Point mutations in a minibinder modelled against an archaeal thiamine-binding protein domain

The starting design was an 85-residue minibinder that lay against its target, an archaeal thiamine-binding protein domain-containing protein, mainly through its first strand and second helix. All structures and effects on binding described here were computed, and none was measured.

Target sequence: MVSIAEFSIHPIGTGTSVSRYVKRALQAISKIEGLEYQVTPMATILEAQDVRTILRAVEASHEAVRSMGAKRISSTLRIDERLDKPRTMKDKTESVKD

Starting design: GVVIEDEADEKSVKVKLTITDDDGNTEIINLNFYLNDNGELRVDLEDSEGNVYTLDEEELVNWFGHPEYKAIASELWKMAAKLLQ

Co-folded model of the target and the binder:
Amino acid sequence: MVSIAEFSIHPIGTGTSVSRYVKRALQAISKIEGLEYQVTPMATILEAQDVRTILRAVEASHEAVRSMGAKRISSTLRIDERLDKPRTMKDKTESVKD
Amino acid sequence: GVVIEDEADEKSVKVKLTITDDDGNTEIINLNFYLNDNGELRVDLEDSEGNVYTLDEEELVNWFGHPEYKAIASELWKMAAKLLQ
């Protein structure tokens, strides 16, 4: 089963065109095996066999934008793939203290 | 669905996880990754009730019960480690 996500990344405080930072990020993610991507006006759509590959694309994008001199970077990743219901602090709380 | 929002600089990687289950219940978990005084990576996890826990990698991964969220936690840790090194 594949994971599909919408991804965007932005340098903060650079004051100039964001597009060159995004271009460098796309160059970095294009090298990741097992990752399909499509640029749209709204976001970059990522598709891979599991979420780990998608997160590696996020990491590579951060590194690429930082290498261009951005000191502060934000990104958003929205995964529409159905994951099972989240298992959260209740499991940890019941096993540890509460 | 899961929304992962992050903001990174040379001192920290801050991540907000917004988890919405099939019933529409939403849980927000905030993660602040940083290097402590010894140069070791740590994360401060803030749950939706405002409780804060300082965790290492194993503790972060074990915070989540479901394998998919364990994988997300593990990859976020790896991303923070690469960005803060």

The binder's first strand paired with a target strand, with backbone hydrogen bonds running from binder V2, I4, D6 and A8 to target I79, L77, S75 and I73, respectively. Binder E7 formed a salt bridge with target R72. Alongside, the binder's second helix laid A71, I72, E75, M79, K82 and L83 against the target helix spanning R52 to R66, while binder H66, E68 and Y69 met the target loop from L83 to P86.

Trial 1 introduced Y69M in the binder's second helix. With this mutation, binding was expected to increase greatly relative to the starting design. The tyrosine had rested against target L83, K85 and P86, whereas methionine kept only L83. Binder G1 gained a backbone hydrogen bond with target E81 and binder E27 a salt bridge with target R87, while binder D21 left target K85. The slimmer, flexible side chain may have allowed the strand pairing to extend. Y69M was carried forward.

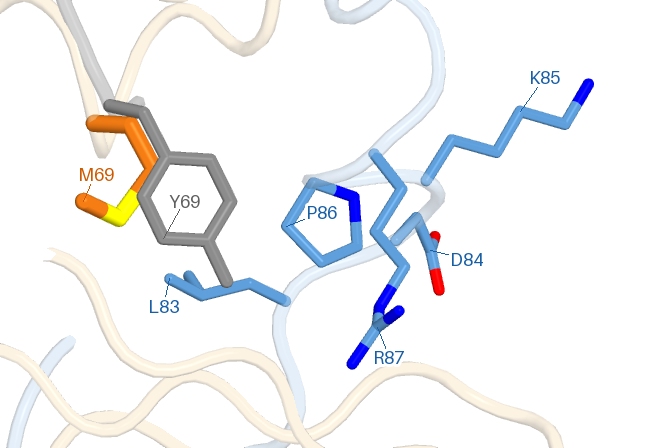
Y69M is shown beside target L83, K85 and P86, with the old side chain in gray, the new one in orange and target residues in blue. The close-ups each come from a single predicted structure, whose polar contacts are dashed; some don't hold up in repeat predictions, and the text doesn't count them.

Trial 2 placed Y53D in the binder's fifth strand. The predicted grip on the target was about as tight as before. Tyrosine had touched target V96, and aspartate found no lasting partner. The link from binder E27 to target R87 disappeared, while binder D22 gained a backbone hydrogen bond with target L83. The aromatic contact appeared dispensable, and the mutation was not kept.

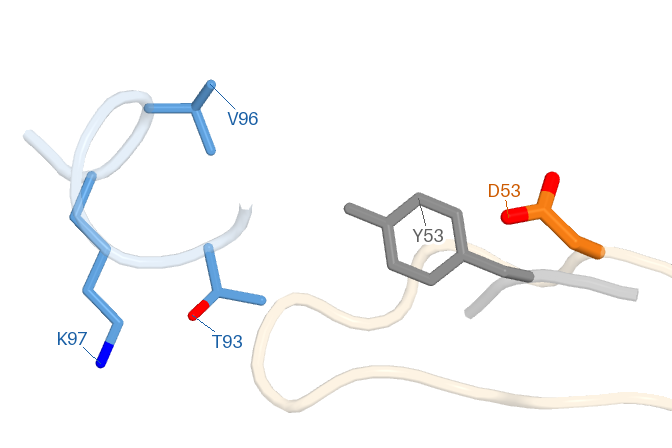
Y53D is shown with target T93, V96 and K97.

Trial 3 made H66F in the loop before the binder's second helix. Computationally, this variant bound comparably to the best design so far. Either ring lay against target L83, suggesting that a more hydrophobic ring added little there. Histidine was retained.

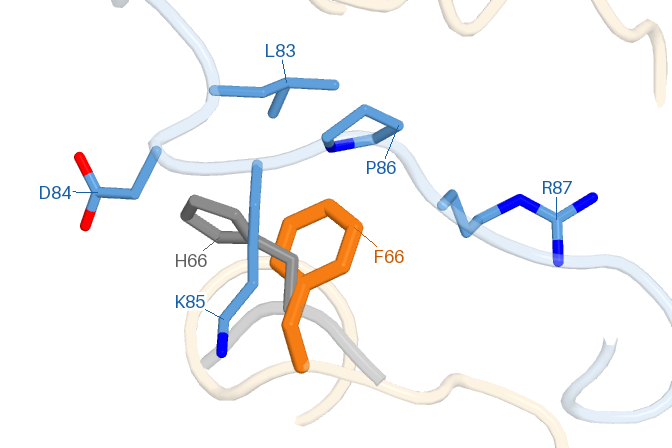
H66F is shown with target residues L83 to R87.

Trial 4 introduced D9E in the binder's first strand. Binding was expected to decrease sharply relative to the best design so far. Aspartate had grazed target R66, K71 and R72, and glutamate grazed only K71 and R72. The binder shifted, losing the backbone bonds from its G1 and V2 to target E81 and I79, while binder T20 paired with target E81 and L83. The disturbed pairing may account for the loss, although the light contacts at position 9 did not explain the shift.

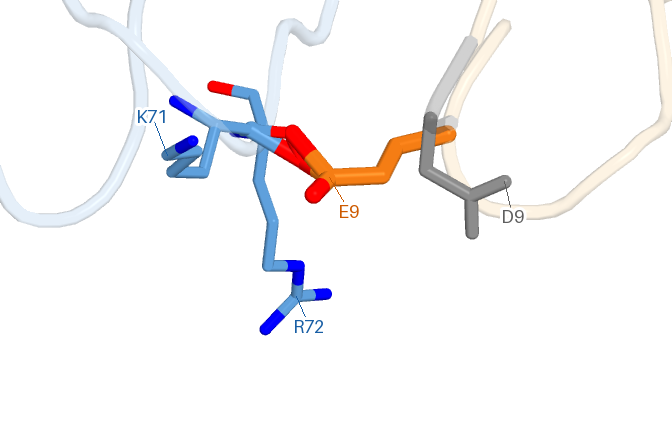
D9E is shown with target K71 and R72.

Trial 5 returned to the binder loop with H66D. The modelled grip was no tighter or looser than before. Contact with target L83 gave way to a glancing approach to target D84, and the binder moved. Since histidine, phenylalanine and aspartate fared alike, this side chain probably contributed little. The best design so far still carried Y69M alone.

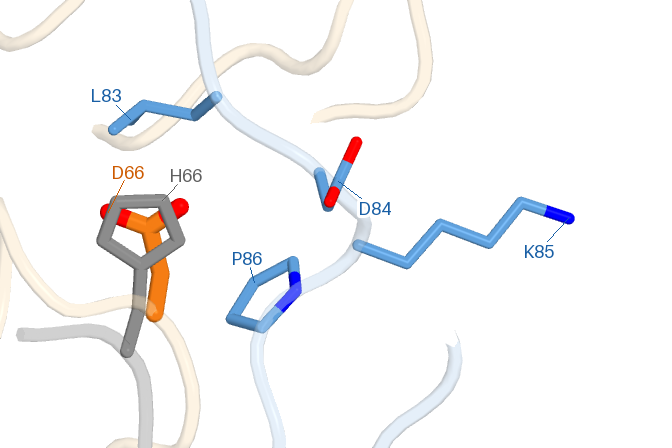
H66D is shown with target L83, D84, K85 and P86.

Trial 6 made E7D in the binder's first strand. Computationally, this variant bound far less favorably than the best design so far. Glutamate had lain against target I12 and formed a salt bridge with target R72, whereas aspartate touched R72 without the bridge. The strand slipped out of register, with binder V2 pairing with target L77 in place of I79. Because the charge was unchanged, the longer reach of glutamate was probably what mattered.

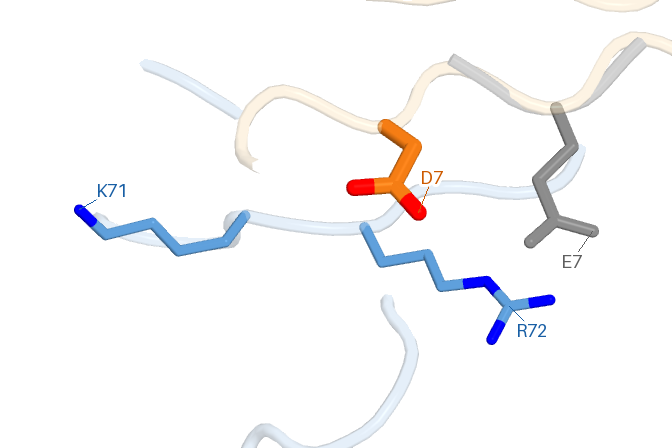
E7D is shown with target K71 and R72, with the old binder superposed on the new pose.

Trial 7 placed E5W in the same strand. Binding was expected to fall well below that of the best design so far. Glutamate had only skimmed target S75 and T76. Tryptophan settled against target T76, but binder D6 no longer packed against target H62, nor binder M79 against target V58. Accommodating the indole may have loosened the packing against the target helix.

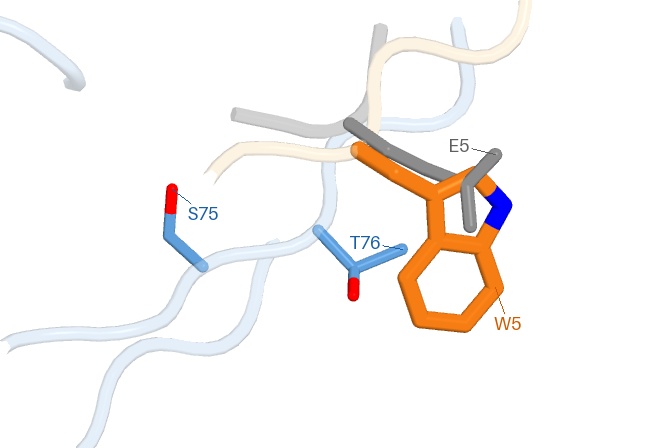
E5W is shown with target S75 and T76.

Trial 8 introduced S48D in a binder loop. The predicted grip was essentially unchanged. Neither side chain had a lasting contact with the target. Salt bridges from binder E27 to target R87 and from binder K82 to target E59 were lost at no apparent cost, suggesting that neither was essential. Serine was retained.

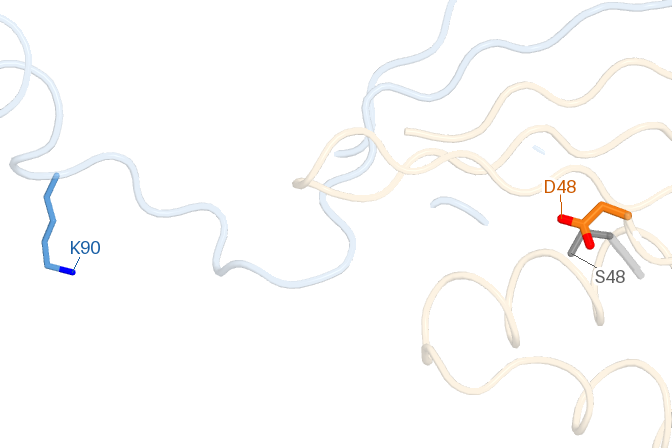
S48D is shown with target K90.

Trial 9 made E75S in the binder's second helix. In the computation, this variant bound much less favorably than the best design so far. Glutamate had stretched across target R52 and L55, whereas serine reached only L55. Binder E7 also lost target I12, and binder E27 lost target R87. A long acidic side chain probably suited this stretch of target helix, where R52 and R56 supply positive charge.

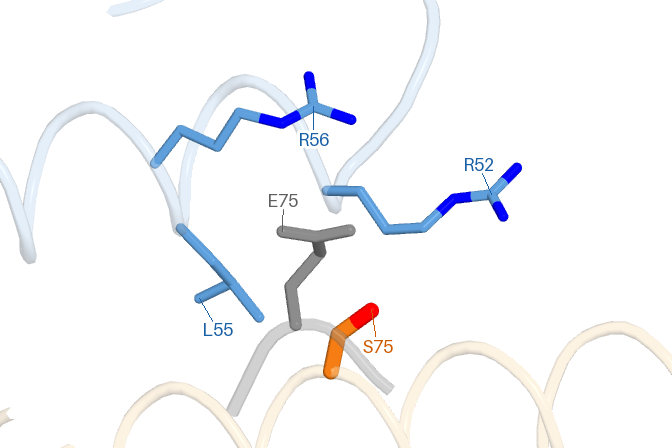
E75S is shown with target R52, L55 and R56.

Trial 10 introduced I72L in the same binder helix. Binding was expected to decrease greatly relative to the best design so far. Isoleucine had sat lightly among target V51, L55 and I79, while leucine leaned on L55. The backbone bond from binder G1 to target E81 was lost, as was the packing of binder D6 against target H62. The side chains are isomers, so the β-branched shape of isoleucine may have fitted better between the target's helix and strand.

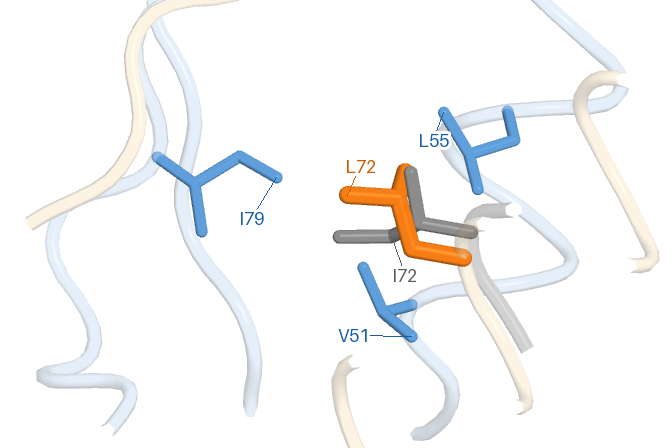
I72L is shown with target V51, L55 and I79.

Trial 11 placed D6S in the binder's first strand. The predicted grip on the target was tighter than before. Serine kept the backbone bond with target S75 but gave up the aspartate's side-chain hydrogen bonds to target H62 and S75 and its packing against H62. Binder E75 gained a salt bridge with target R56, although binder K78 also came near that like-charged arginine. A small neutral residue may have been easier to enclose at the interface than a carboxylate, which is costly to strip of water. D6S was carried forward with Y69M.

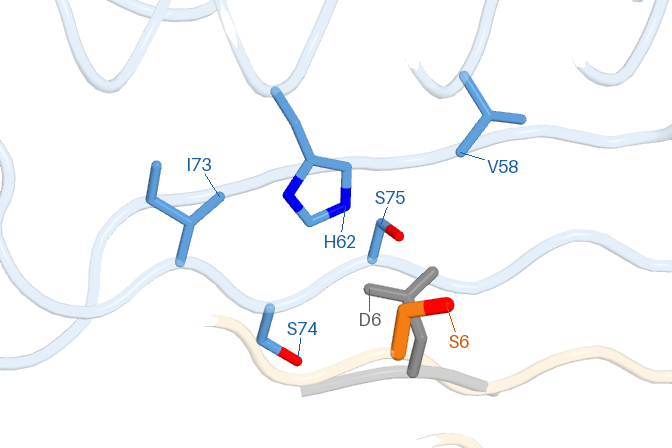
D6S is shown with target V58, H62, I73, S74 and S75.

Trial 12 made E10A in the loop after the binder's first strand. Computationally, this variant bound on a par with the best design so far. Glutamate had brushed target R66 and K71, and alanine brushed only K71. The binder shifted, losing contacts with target R66 and gaining others with target R72 and V51, changes that may have offset one another. The mutation was not kept.

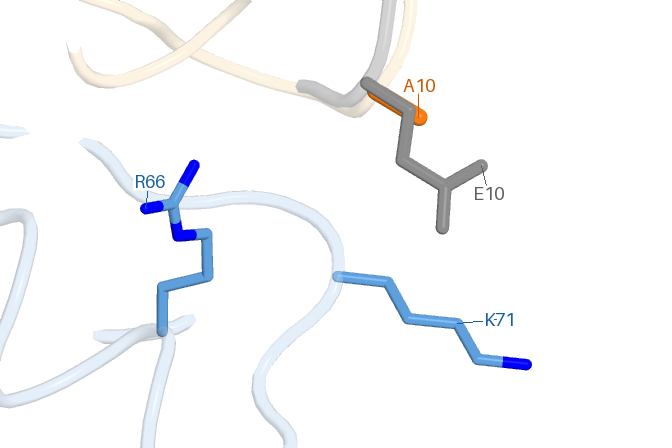
E10A is shown with target R66 and K71.

Trial 13 introduced E27M in the binder's third strand. Binding was expected to stay level with the best design so far. In this background the glutamate no longer held target R87, and methionine likewise found no steady partner, which was consistent with a neutral result despite some movement of the binder. Glutamate was retained.

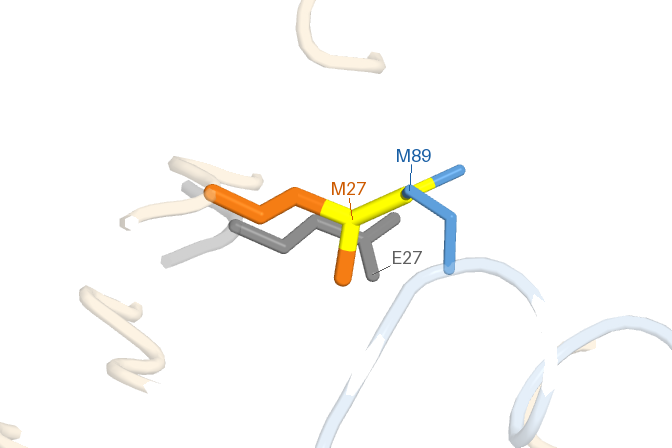
E27M is shown with target M89.

Trial 14 placed G1R at the binder's N terminus. The modelled grip was much looser than before. Glycine had lightly touched target I79, E81 and L83, and arginine stayed in faint contact with only I79 and E81. The pose changed, and binder V2 and H66 both came away from target L83. The end of the strand may have had too little room for so large a side chain.

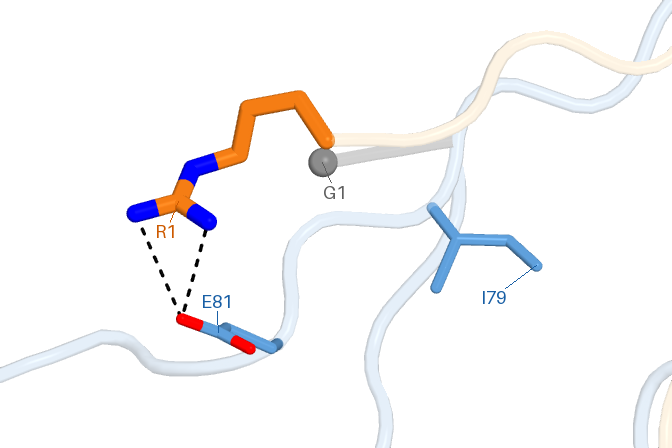
G1R is shown with target I79 and E81.

Trial 15 made E10D in the binder. Computationally, this variant bound comparably to the best design so far and was not kept. Aspartate lost the faint contact with target R66 and retained that with target K71. Together with the alanine variant, this suggested that neither length nor charge mattered much at position 10.

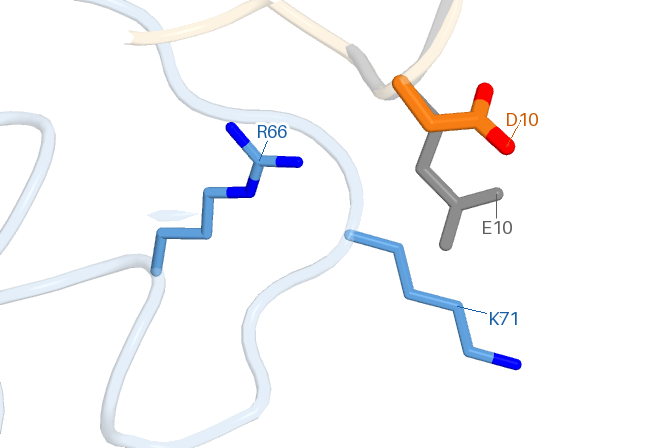
E10D is shown with target R66 and K71.

Trial 16 introduced E5Y in the binder's first strand. Binding was expected to remain about equal to that of the best design so far. In place of the glutamate's light contacts with target S75 and T76, tyrosine rested on target S74, and binder L83 gained contact with target E63. Aromatic character alone therefore did not explain the tryptophan result, and the difference could reflect ring size, ring placement or the presence of D6S. Glutamate was retained.

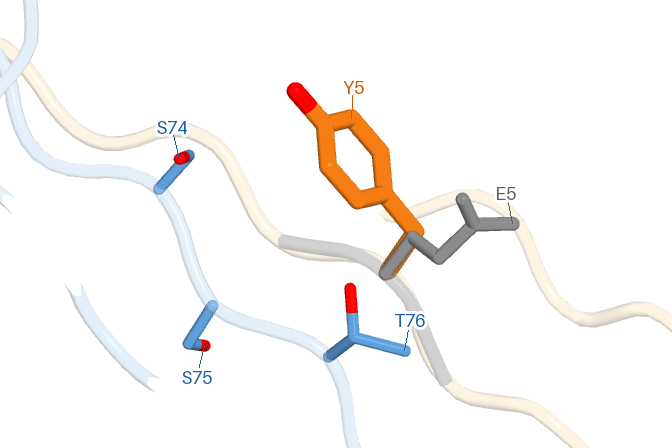
E5Y is shown with target S74, S75 and T76.

Trial 17 placed A8M in the same strand. In the computation, this variant bound less favorably than the best design so far. Methionine kept the backbone bond with target I73 and added packing against target H62 and I73. However, binder D9 lost its backbone hydrogen bond to target R66, and binder I72 replaced binder L76 against target L55. The extra bulk may have displaced neighboring parts of the interface.

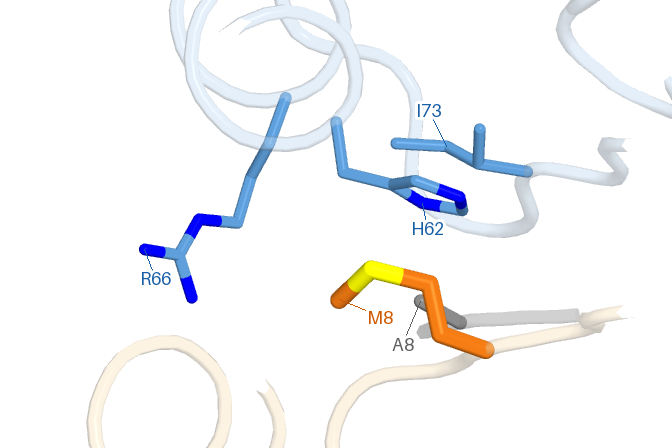
A8M is shown with target H62, R66 and I73.

The best design overall carried Y69M and D6S. It was predicted to bind far better than the starting design, and its interface was modelled with confidence.

Final design: GVVIESEADEKSVKVKLTITDDDGNTEIINLNFYLNDNGELRVDLEDSEGNVYTLDEEELVNWFGHPEMKAIASELWKMAAKLLQ

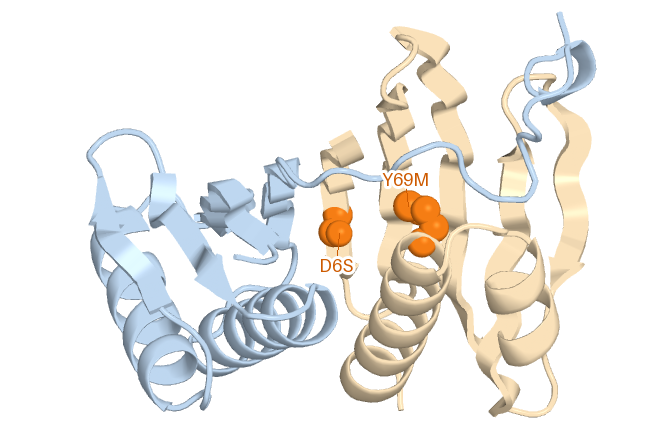
The whole final complex is shown with the target in pale blue, the binder in pale orange and the side chains changed by D6S and Y69M as orange spheres.

Against this target, the predictions favored a binder strand held in register, with V2, I4, S6 and A8 paired to the target backbone from I79 to I73. Among the side chains compared on that strand, they preferred glycine at position 1, small neutral serine at 6, glutamate long enough to bridge to target R72 at 7, compact alanine at 8 and the shorter acid, aspartate, at 9. On the binder's second helix they favored flexible methionine at 69 against target L83, β-branched isoleucine at 72 beside target V51, and glutamate at 75 bridging to target R52 and R56. Binder L76, M79, K82 and L83 extended this face but were not varied, and the substitutions tried at binder positions 10, 27, 48, 53 and 66 made little predicted difference. The predictions disfavored bulk at binder positions 1 and 8, tryptophan at 5 and a short neutral residue at 75, as well as the seemingly conservative E7D, D9E and I72L, each of which was accompanied by a loss of backbone pairing at the binder's N-terminal end.